# Designing a nanobody against NTF2-related export protein

The target is NTF2-related export protein, from Tetrapoda.

Target sequence: MAMAVDFKTYADQACKAAEEFVNIYYETMDKRRRALIRLYLDKATLVWNGNVVTGRDDLNNFFEMLPSSEFQVNMLDCQPVHEQATPSQNTVLVVTSGTVKFDGNRQHYFNQNFLLTAQATPTSTVWKIASDCFRFQDWDNN

Starting nanobody, numbered sequentially rather than by an antibody scheme: QVQLVESGGGLVQAGGSLRLSCAASGSISGAYIMGWYRQAPGKQRELVAAINREGKLLYADSVKGRFTLSRDNAKNTVYLQMNSLKPEDTAVYYCNVFSDRDYWGQGTQVTVSS

The predicted pose of the binder on its target:
Amino acid sequence: MAMAVDFKTYADQACKAAEEFVNIYYETMDKRRRALIRLYLDKATLVWNGNVVTGRDDLNNFFEMLPSSEFQVNMLDCQPVHEQATPSQNTVLVVTSGTVKFDGNRQHYFNQNFLLTAQATPTSTVWKIASDCFRFQDWDNN
Amino acid sequence: QVQLVESGGGLVQAGGSLRLSCAASGSISGAYIMGWYRQAPGKQRELVAAINREGKLLYADSVKGRFTLSRDNAKNTVYLQMNSLKPEDTAVYYCNVFSDRDYWGQGTQVTVSS
Repeated sequence: MAMAVDFKTYADQACKAAEEFVNIYYETMDKRRRALIRLYLDKATLVWNGNVVTGRDDLNNFFEMLPSSEFQVNMLDCQPVHEQATPSQNTVLVVTSGTVKFDGNRQHYFNQNFLLTAQATPTSTVWKIASDCFRFQDWDNN
Repeated sequence: QVQLVESGGGLVQAGGSLRLSCAASGSISGAYIMGWYRQAPGKQRELVAAINREGKLLYADSVKGRFTLSRDNAKNTVYLQMNSLKPEDTAVYYCNVFSDRDYWGQGTQVTVSS
């Protein structure tokens, strides 16, 4: 028998999962860059400052091209995506913003959006990135 | 502040070659990533080739084995040698330098006829 869960309880659970994911994501990005690709679906797409990178191999190579980073997330918003938009998939929209330094240089503001999808395993639920949009927010010549 | 000027685009028949050049107005020796992107009509801009500070190269799968990226830090110039060109390589090609900022050139048209 399936129990109904109101939207408030479902959204709270999604936000808790999103906070855990975001902590793992940016720690991995900063300290375990080679493992970052494991957080992405095979056919995931990145839009990096308006430029598209598609597929696990190209994403992995792109991330390894980036210099060493120090991210600081200042804000996080999340919400489950309505089932009418993503039928048959359990998805969560996550929006982060904060600052990043590359190679210890100048601090930049950023905004990042993730569309996460849940994958069930025999023992747990694993969240993976389907779509990722990243943009620097302090560049005058966007 | 760095300005990027692309050159070397043009019209070429399939199977032909072109060499794109991107001259920077300032030093690019401190850049984290340098490379080329392209945008075909109605499509998003996509990565073609990039090189990082350590000299690691990345090529889009669609151009591997046909395109070669190189740089000359003394001339502040980045090159893209494009061989065995196909009609699907037709696009505006943009030079990009990521350093203290993300610098873009104005683009150079490459048209490959069948």

All structures and binding outcomes here are computational predictions, and none has been measured.

1. The first design combined A50Q, N52F and K56T in the binder's CDR2 with D102L in CDR3. A50 and N52 had rested against the target's M65, K56 had formed a salt bridge with its E64, and D102 had lain against its W139 while making a backbone hydrogen bond to its N141. Predicted affinity decreased. The model could not place this variant reliably, leaving no new contacts to inspect. Crowding around M65 or loss of the salt bridge may have contributed, but the four edits could not be separated. The starting sequence remained the template, the best design so far and the base for the next edits.

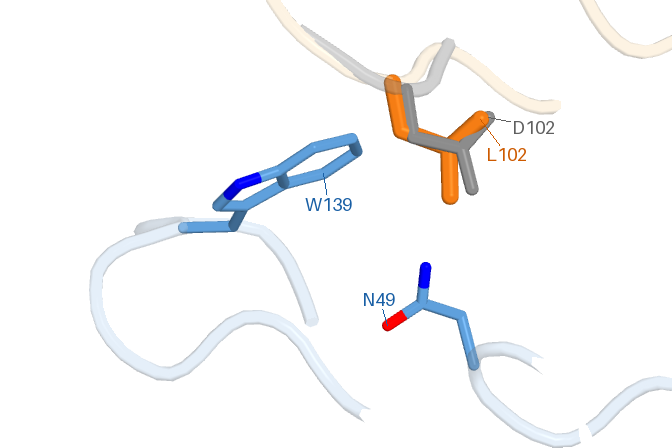
D102L near the target's N49 and W139, with the variant laid onto the earlier design's pose; in the close-ups, old side chains are gray, new ones orange and target residues blue. In every panel, a dashed line is a polar contact in that particular model; the text goes by what most predictions agree on, which may be fewer bonds.

2. L58H changed a CDR2 leucine that sat against N61 and M65, both in a target helix. Predicted affinity was about the same. The histidine touched the target's D58 and N61 and hydrogen-bonded to N61, but no longer packed against M65. Elsewhere, the binder's F98 picked up the target's P67. The gains may simply have offset the lost greasy contact, and the edit was not kept.

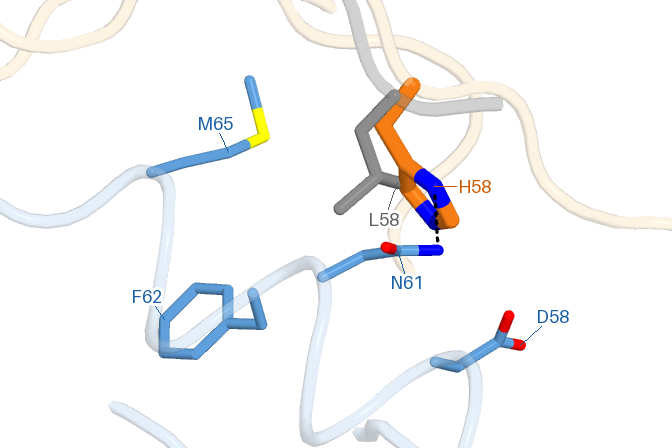
L58H with the target's D58, N61, F62 and M65.

3. Next came Y32P in CDR1, N52L in CDR2, and F98L and D100F in CDR3. Y32 had packed against the target's P67, F102 and D103, with hydrogen bonds to N105 and the F102 backbone. N52 had touched target M65, F98 had met target F102 and F136, and D100 had paired with target R106. Computed binding went down sharply, and no dependable pose emerged. The design gave up two aromatic rings and a salt bridge around the same part of the target, which could explain the drop without singling out any edit. The template stayed as it was.

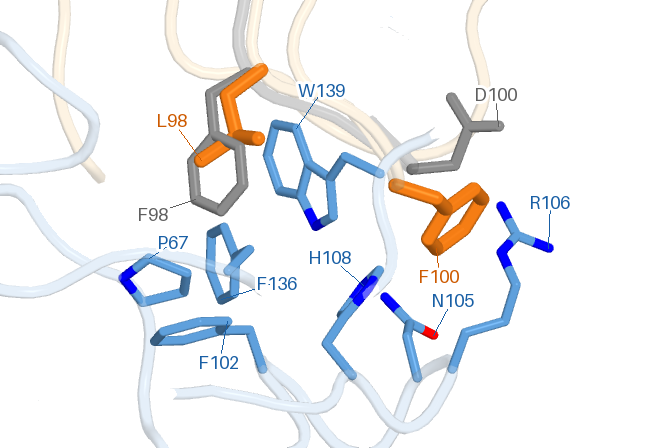
D100F and F98L, laid onto the earlier design's pose, with the target's P67, F102, N105, R106, H108, F136 and W139.

4. F98W enlarged the CDR3 ring that lay against F102 and F136, two aromatic residues on the target's strands. Predicted affinity increased. The tryptophan kept both partners and also reached the target's loop residues L66 and P67, while the binder's N52 gained a hydrogen bond to the backbone of target M65. The larger ring probably covered this hydrophobic patch more completely. This design became the template.

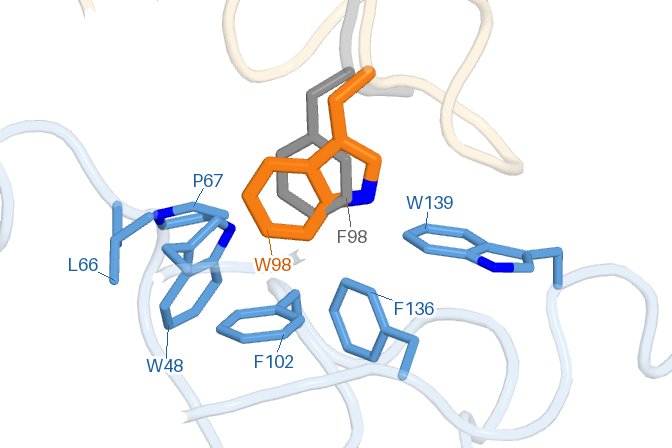
F98W among the target's W48, L66, P67, F102, F136 and W139.

5. N52T replaced the CDR2 asparagine that now both touched the target's M65 and hydrogen-bonded to its backbone. By the model, the variant was much less likely to bind, and its position on the target was uncertain. Threonine is polar too, but it is shorter and branches close to the main chain, so it may have been unable to reproduce the amide's hydrogen bond. N52 was retained.

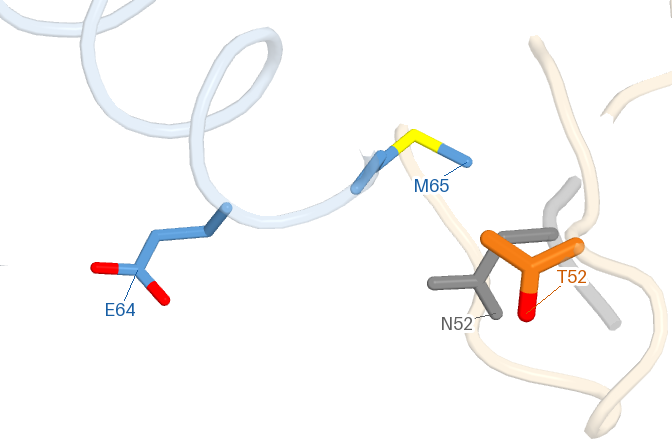
N52T beside the target's E64 and M65.

6. With L58M, the change fell on the CDR2 leucine that, in the current template, touched the target's N61, F62 and M65. Computed binding went up. Methionine held all of those contacts and extended to the target's D58. Its longer, unbranched side chain can bend along a helix surface, which may have given a closer fit while keeping the contact nonpolar. M58 joined W98 in the template.

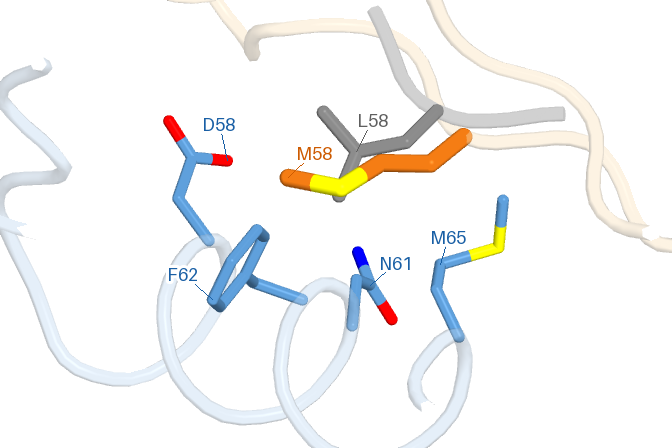
L58M against the target's D58, N61, F62 and M65.

7. This design carried Y32S, I51L, L57I and W98E. The binder's Y32 had leaned on target P67 and D103 and hydrogen-bonded to the F102 backbone. I51 and L57, in CDR2, had only grazed target M65, whereas W98 had contacted the target's L66, P67, F102, F136 and W139. Predicted affinity was far lower, with no trustworthy arrangement of the two proteins. Removing both rings and putting a charge against a hydrophobic patch seemed a likelier cause than the two conservative swaps, though none was tested alone. All four were discarded.

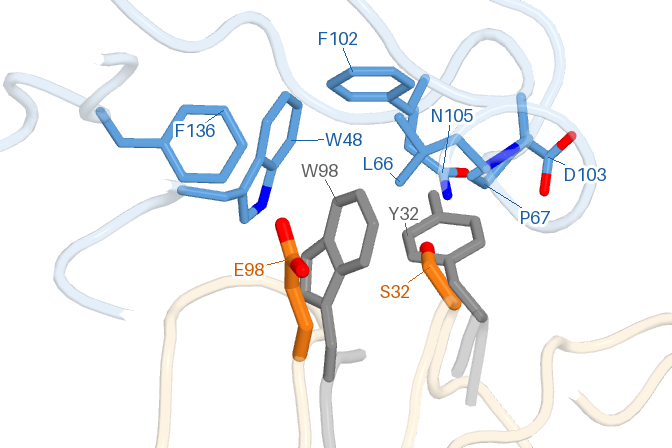
W98E and Y32S with the target's W48, L66, P67, F102, D103, N105 and F136.

8. Y32D and I33Y in CDR1 were paired with R101W and D102N in CDR3. Y32 had engaged the target's P67, F102 and D103, and I33 had sat against its M65 and L66. R101 had brushed the target's W139, with which D102 made fuller contact. The combination was predicted to be very harmful, and the model did not settle on a binding mode. An aspartate at 32 might have been repelled by target D103, and a tyrosine at 33 might have been too bulky, but either explanation was a guess. The template was unchanged.

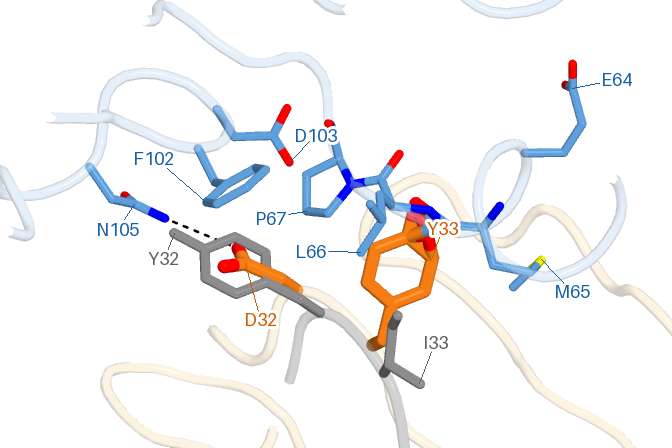
Y32D and I33Y near the target's E64, M65, L66, P67, F102, D103 and N105.

9. M58Q exchanged the binder methionine lying along the target's D58, N61, F62 and M65 for a polar residue of similar length. Predicted affinity decreased steeply. Yet the glutamine still touched N61, F62 and M65, and it made a hydrogen bond to the backbone of target D58, so the contacts alone did not explain the loss. Burying an amide against F62 and M65 may have cost more than the hydrogen bond repaid. Histidine, though also polar, had not been packed against those two in design 2. M58 stayed.

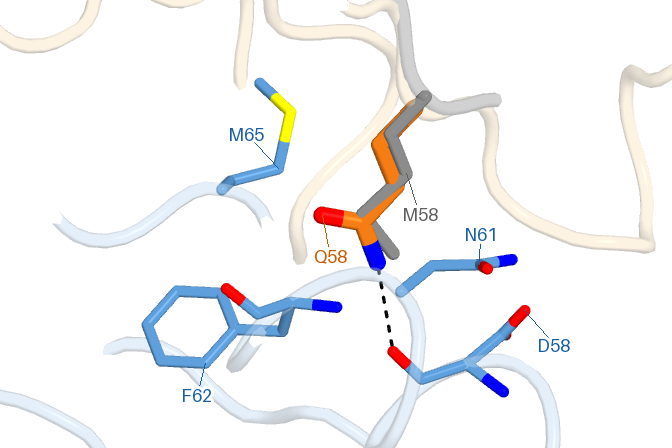
M58Q with the target's D58, N61, F62 and M65.

10. I33K put a lysine in place of the CDR1 isoleucine that contacted the target's M65 and L66. Computed binding fell a long way, and the complex could not be modelled with confidence. Neither target side chain can compensate a positive charge, so the lysine would probably have paid to shed its water with little in return. The edit was dropped.

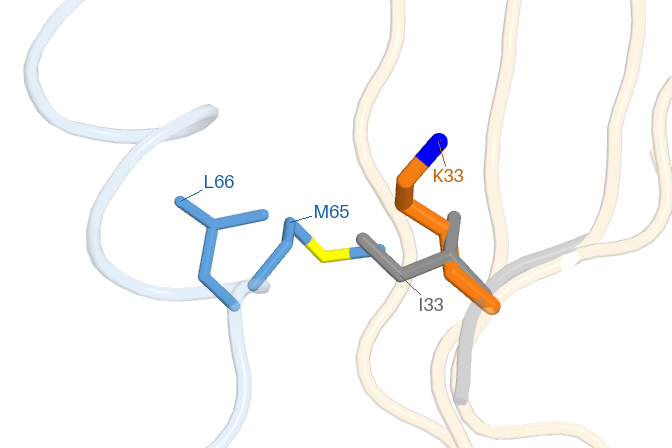
I33K next to the target's M65 and L66.

11. A50I added bulk at a CDR2 position where alanine made only glancing contact with the target's M65. The model rated this design more likely to bind. Isoleucine packed against both F62 and M65 of the target, and the binder's framework residue L47 also came into contact with F62. The alanine had apparently left room that a larger hydrophobic side chain could fill. I50 was carried forward with M58 and W98.

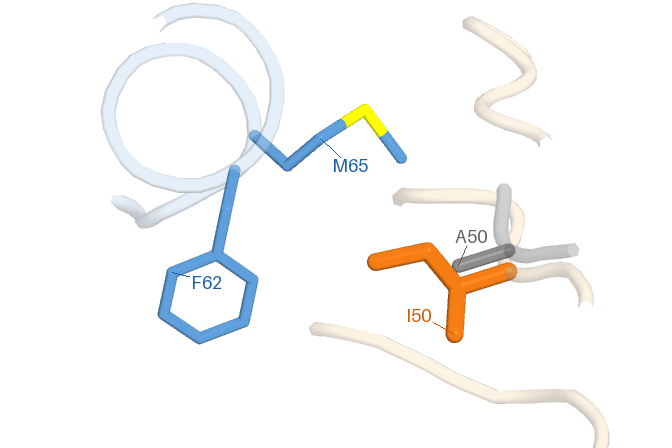
A50I with the target's F62 and M65.

12. Four edits followed across the CDRs: Y32E, K56S, R101K and D102T. In the template, Y32 touched target P67 and D103 and hydrogen-bonded to N105 and the F102 backbone. K56 lay against target M65, R101 formed a salt bridge with target D140, and D102 met target W139. Predicted affinity was much lower, and no reliable pose was found. As in design 8, an acid had replaced the tyrosine near the target's acidic D103. That made Y32E a reasonable suspect, but the accompanying edits prevented a firm conclusion. None was adopted.

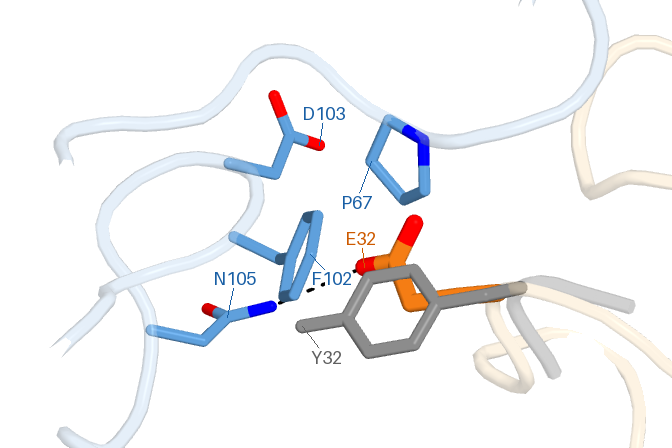
Y32E near the target's P67, F102, D103 and N105.

13. S99G removed the side chain of a CDR3 serine that had no consistent contact with the target. The edit was predicted to be harmless, though it brought no clear gain. Glycine made no lasting contact either, and any extra loop flexibility seemed to matter little. The template kept its serine.

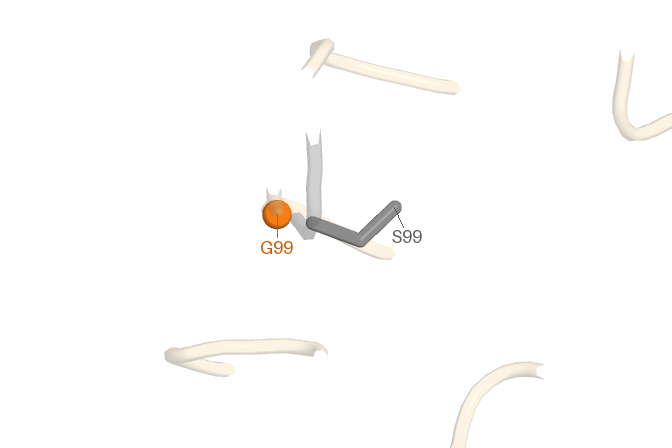
S99G, with no target residue close enough to be drawn.

14. M58Y brought an aromatic ring to the binder position where methionine spanned the target's D58, N61, F62 and M65. Computed binding went down by a wide margin. Tyrosine hydrogen-bonded to target D58 and still touched N61 and M65, but it lost F62, as did the binder's L47. The big, rigid ring may have kept this part of the nanobody from settling against the helix. Missing F62 was probably not the whole story, since the smaller histidine had also missed it, on an earlier template, without penalty. The methionine was kept.

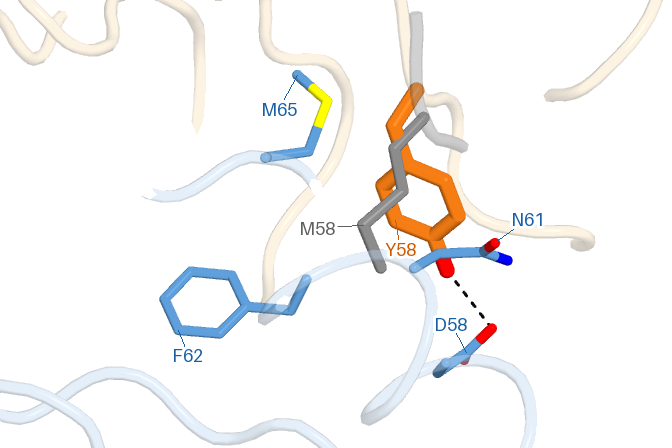
M58Y with the target's D58, N61, F62 and M65.

15. I33M and M34A in CDR1 arrived together with S99G and R101T in CDR3. I33 had contacted the target's M65 and L66, and R101 had paired with its D140, while M34 and S99 had no persistent partners on the target. Predicted affinity was higher. M33 kept the M65 and L66 contacts, A34 and G99 still made no stable ones, and T101 gave up the salt bridge and only skimmed target W139. These contacts offered no clear explanation. Methionine may have fitted the nonpolar surface better, but no edit could take the credit, and S99G alone had been neutral. The salt bridge was evidently dispensable in this combination, and all four edits entered the template.

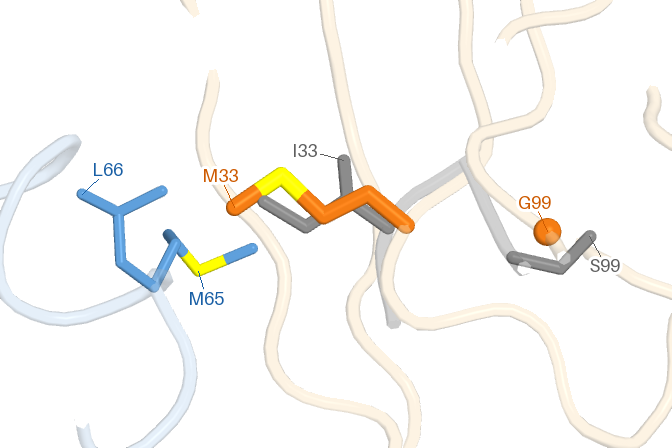
I33M and S99G, with the target's M65 and L66.

16. N52L swapped the CDR2 asparagine, still touching the target's M65 and hydrogen-bonded to its backbone, for a nonpolar residue of similar size. The variant was far less likely to bind, by the model, which gave no credible placement for it. Leucine might seem a natural partner for methionine, but its side chain cannot form a hydrogen bond. Together with N52T, this suggested that the position needed both the reach and the polarity of the amide. The edit was not kept.

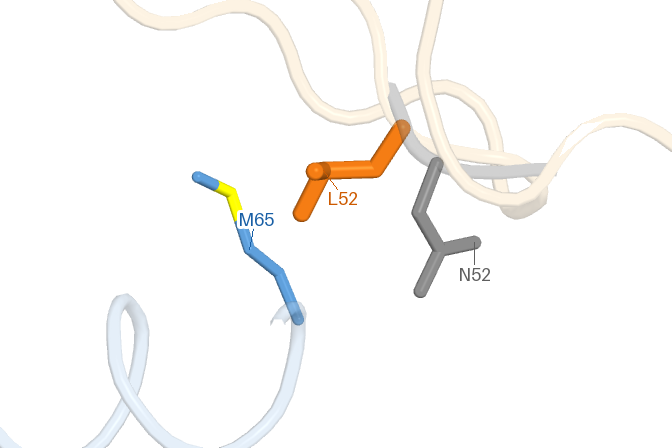
N52L beside the target's M65.

The best design overall was design 15, carrying I33M, M34A, A50I, L58M, F98W, S99G and R101T. Its predicted affinity was far higher than that of the starting nanobody, and its interface was modelled with confidence.

Final sequence: QVQLVESGGGLVQAGGSLRLSCAASGSISGAYMAGWYRQAPGKQRELVAIINREGKLMYADSVKGRFTLSRDNAKNTVYLQMNSLKPEDTAVYYCNVWGDTDYWGQGTQVTVSS

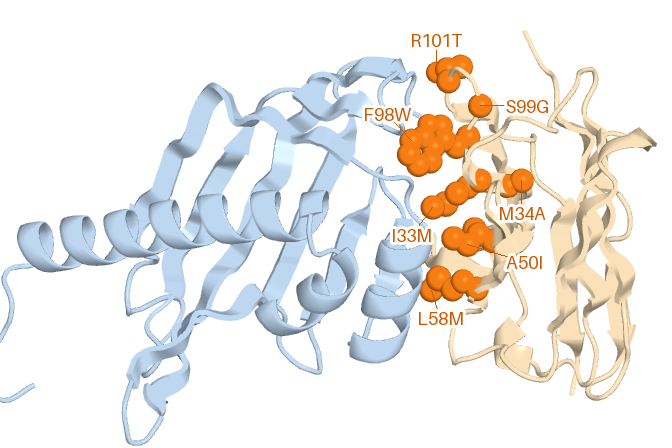
The whole final complex, with the target in pale blue, the binder in pale orange and the side chains that differ from the start as orange spheres.

Against this target, the predictions favored fuller hydrophobic coverage of two patches. For the target's F62, M65 and L66, they favored nonpolar, nonaromatic binder side chains: isoleucine at 50, flexible methionine at 58, and isoleucine or methionine at 33. For the target's P67, F102, F136 and W139, they favored a large aromatic ring at binder position 98, with tryptophan ahead of phenylalanine.

Among the polar contacts, the best supported was the hydrogen bond from the binder's N52 to the target's M65 backbone. Y32 also looked worth keeping for its ring and its hydrogen bond to the target's F102 backbone, although it was only ever replaced alongside other edits. The binder's R53 salt bridge to target D103, and the framework contacts of Y37, Q44, R45, L47 and W104 along the target's N51 to V53, were present in the final model but never tested. Binder positions 34, 99 and 101 appeared more forgiving.

The predictions argued against lysine at binder position 33, threonine or leucine at 52, and glutamine or tyrosine at 58, and less directly against acids at 32 or 98. At 58, every replacement that added a hydrogen bond left computed binding unchanged or much lower, while the gain came from a nonpolar side chain that followed the target's helix.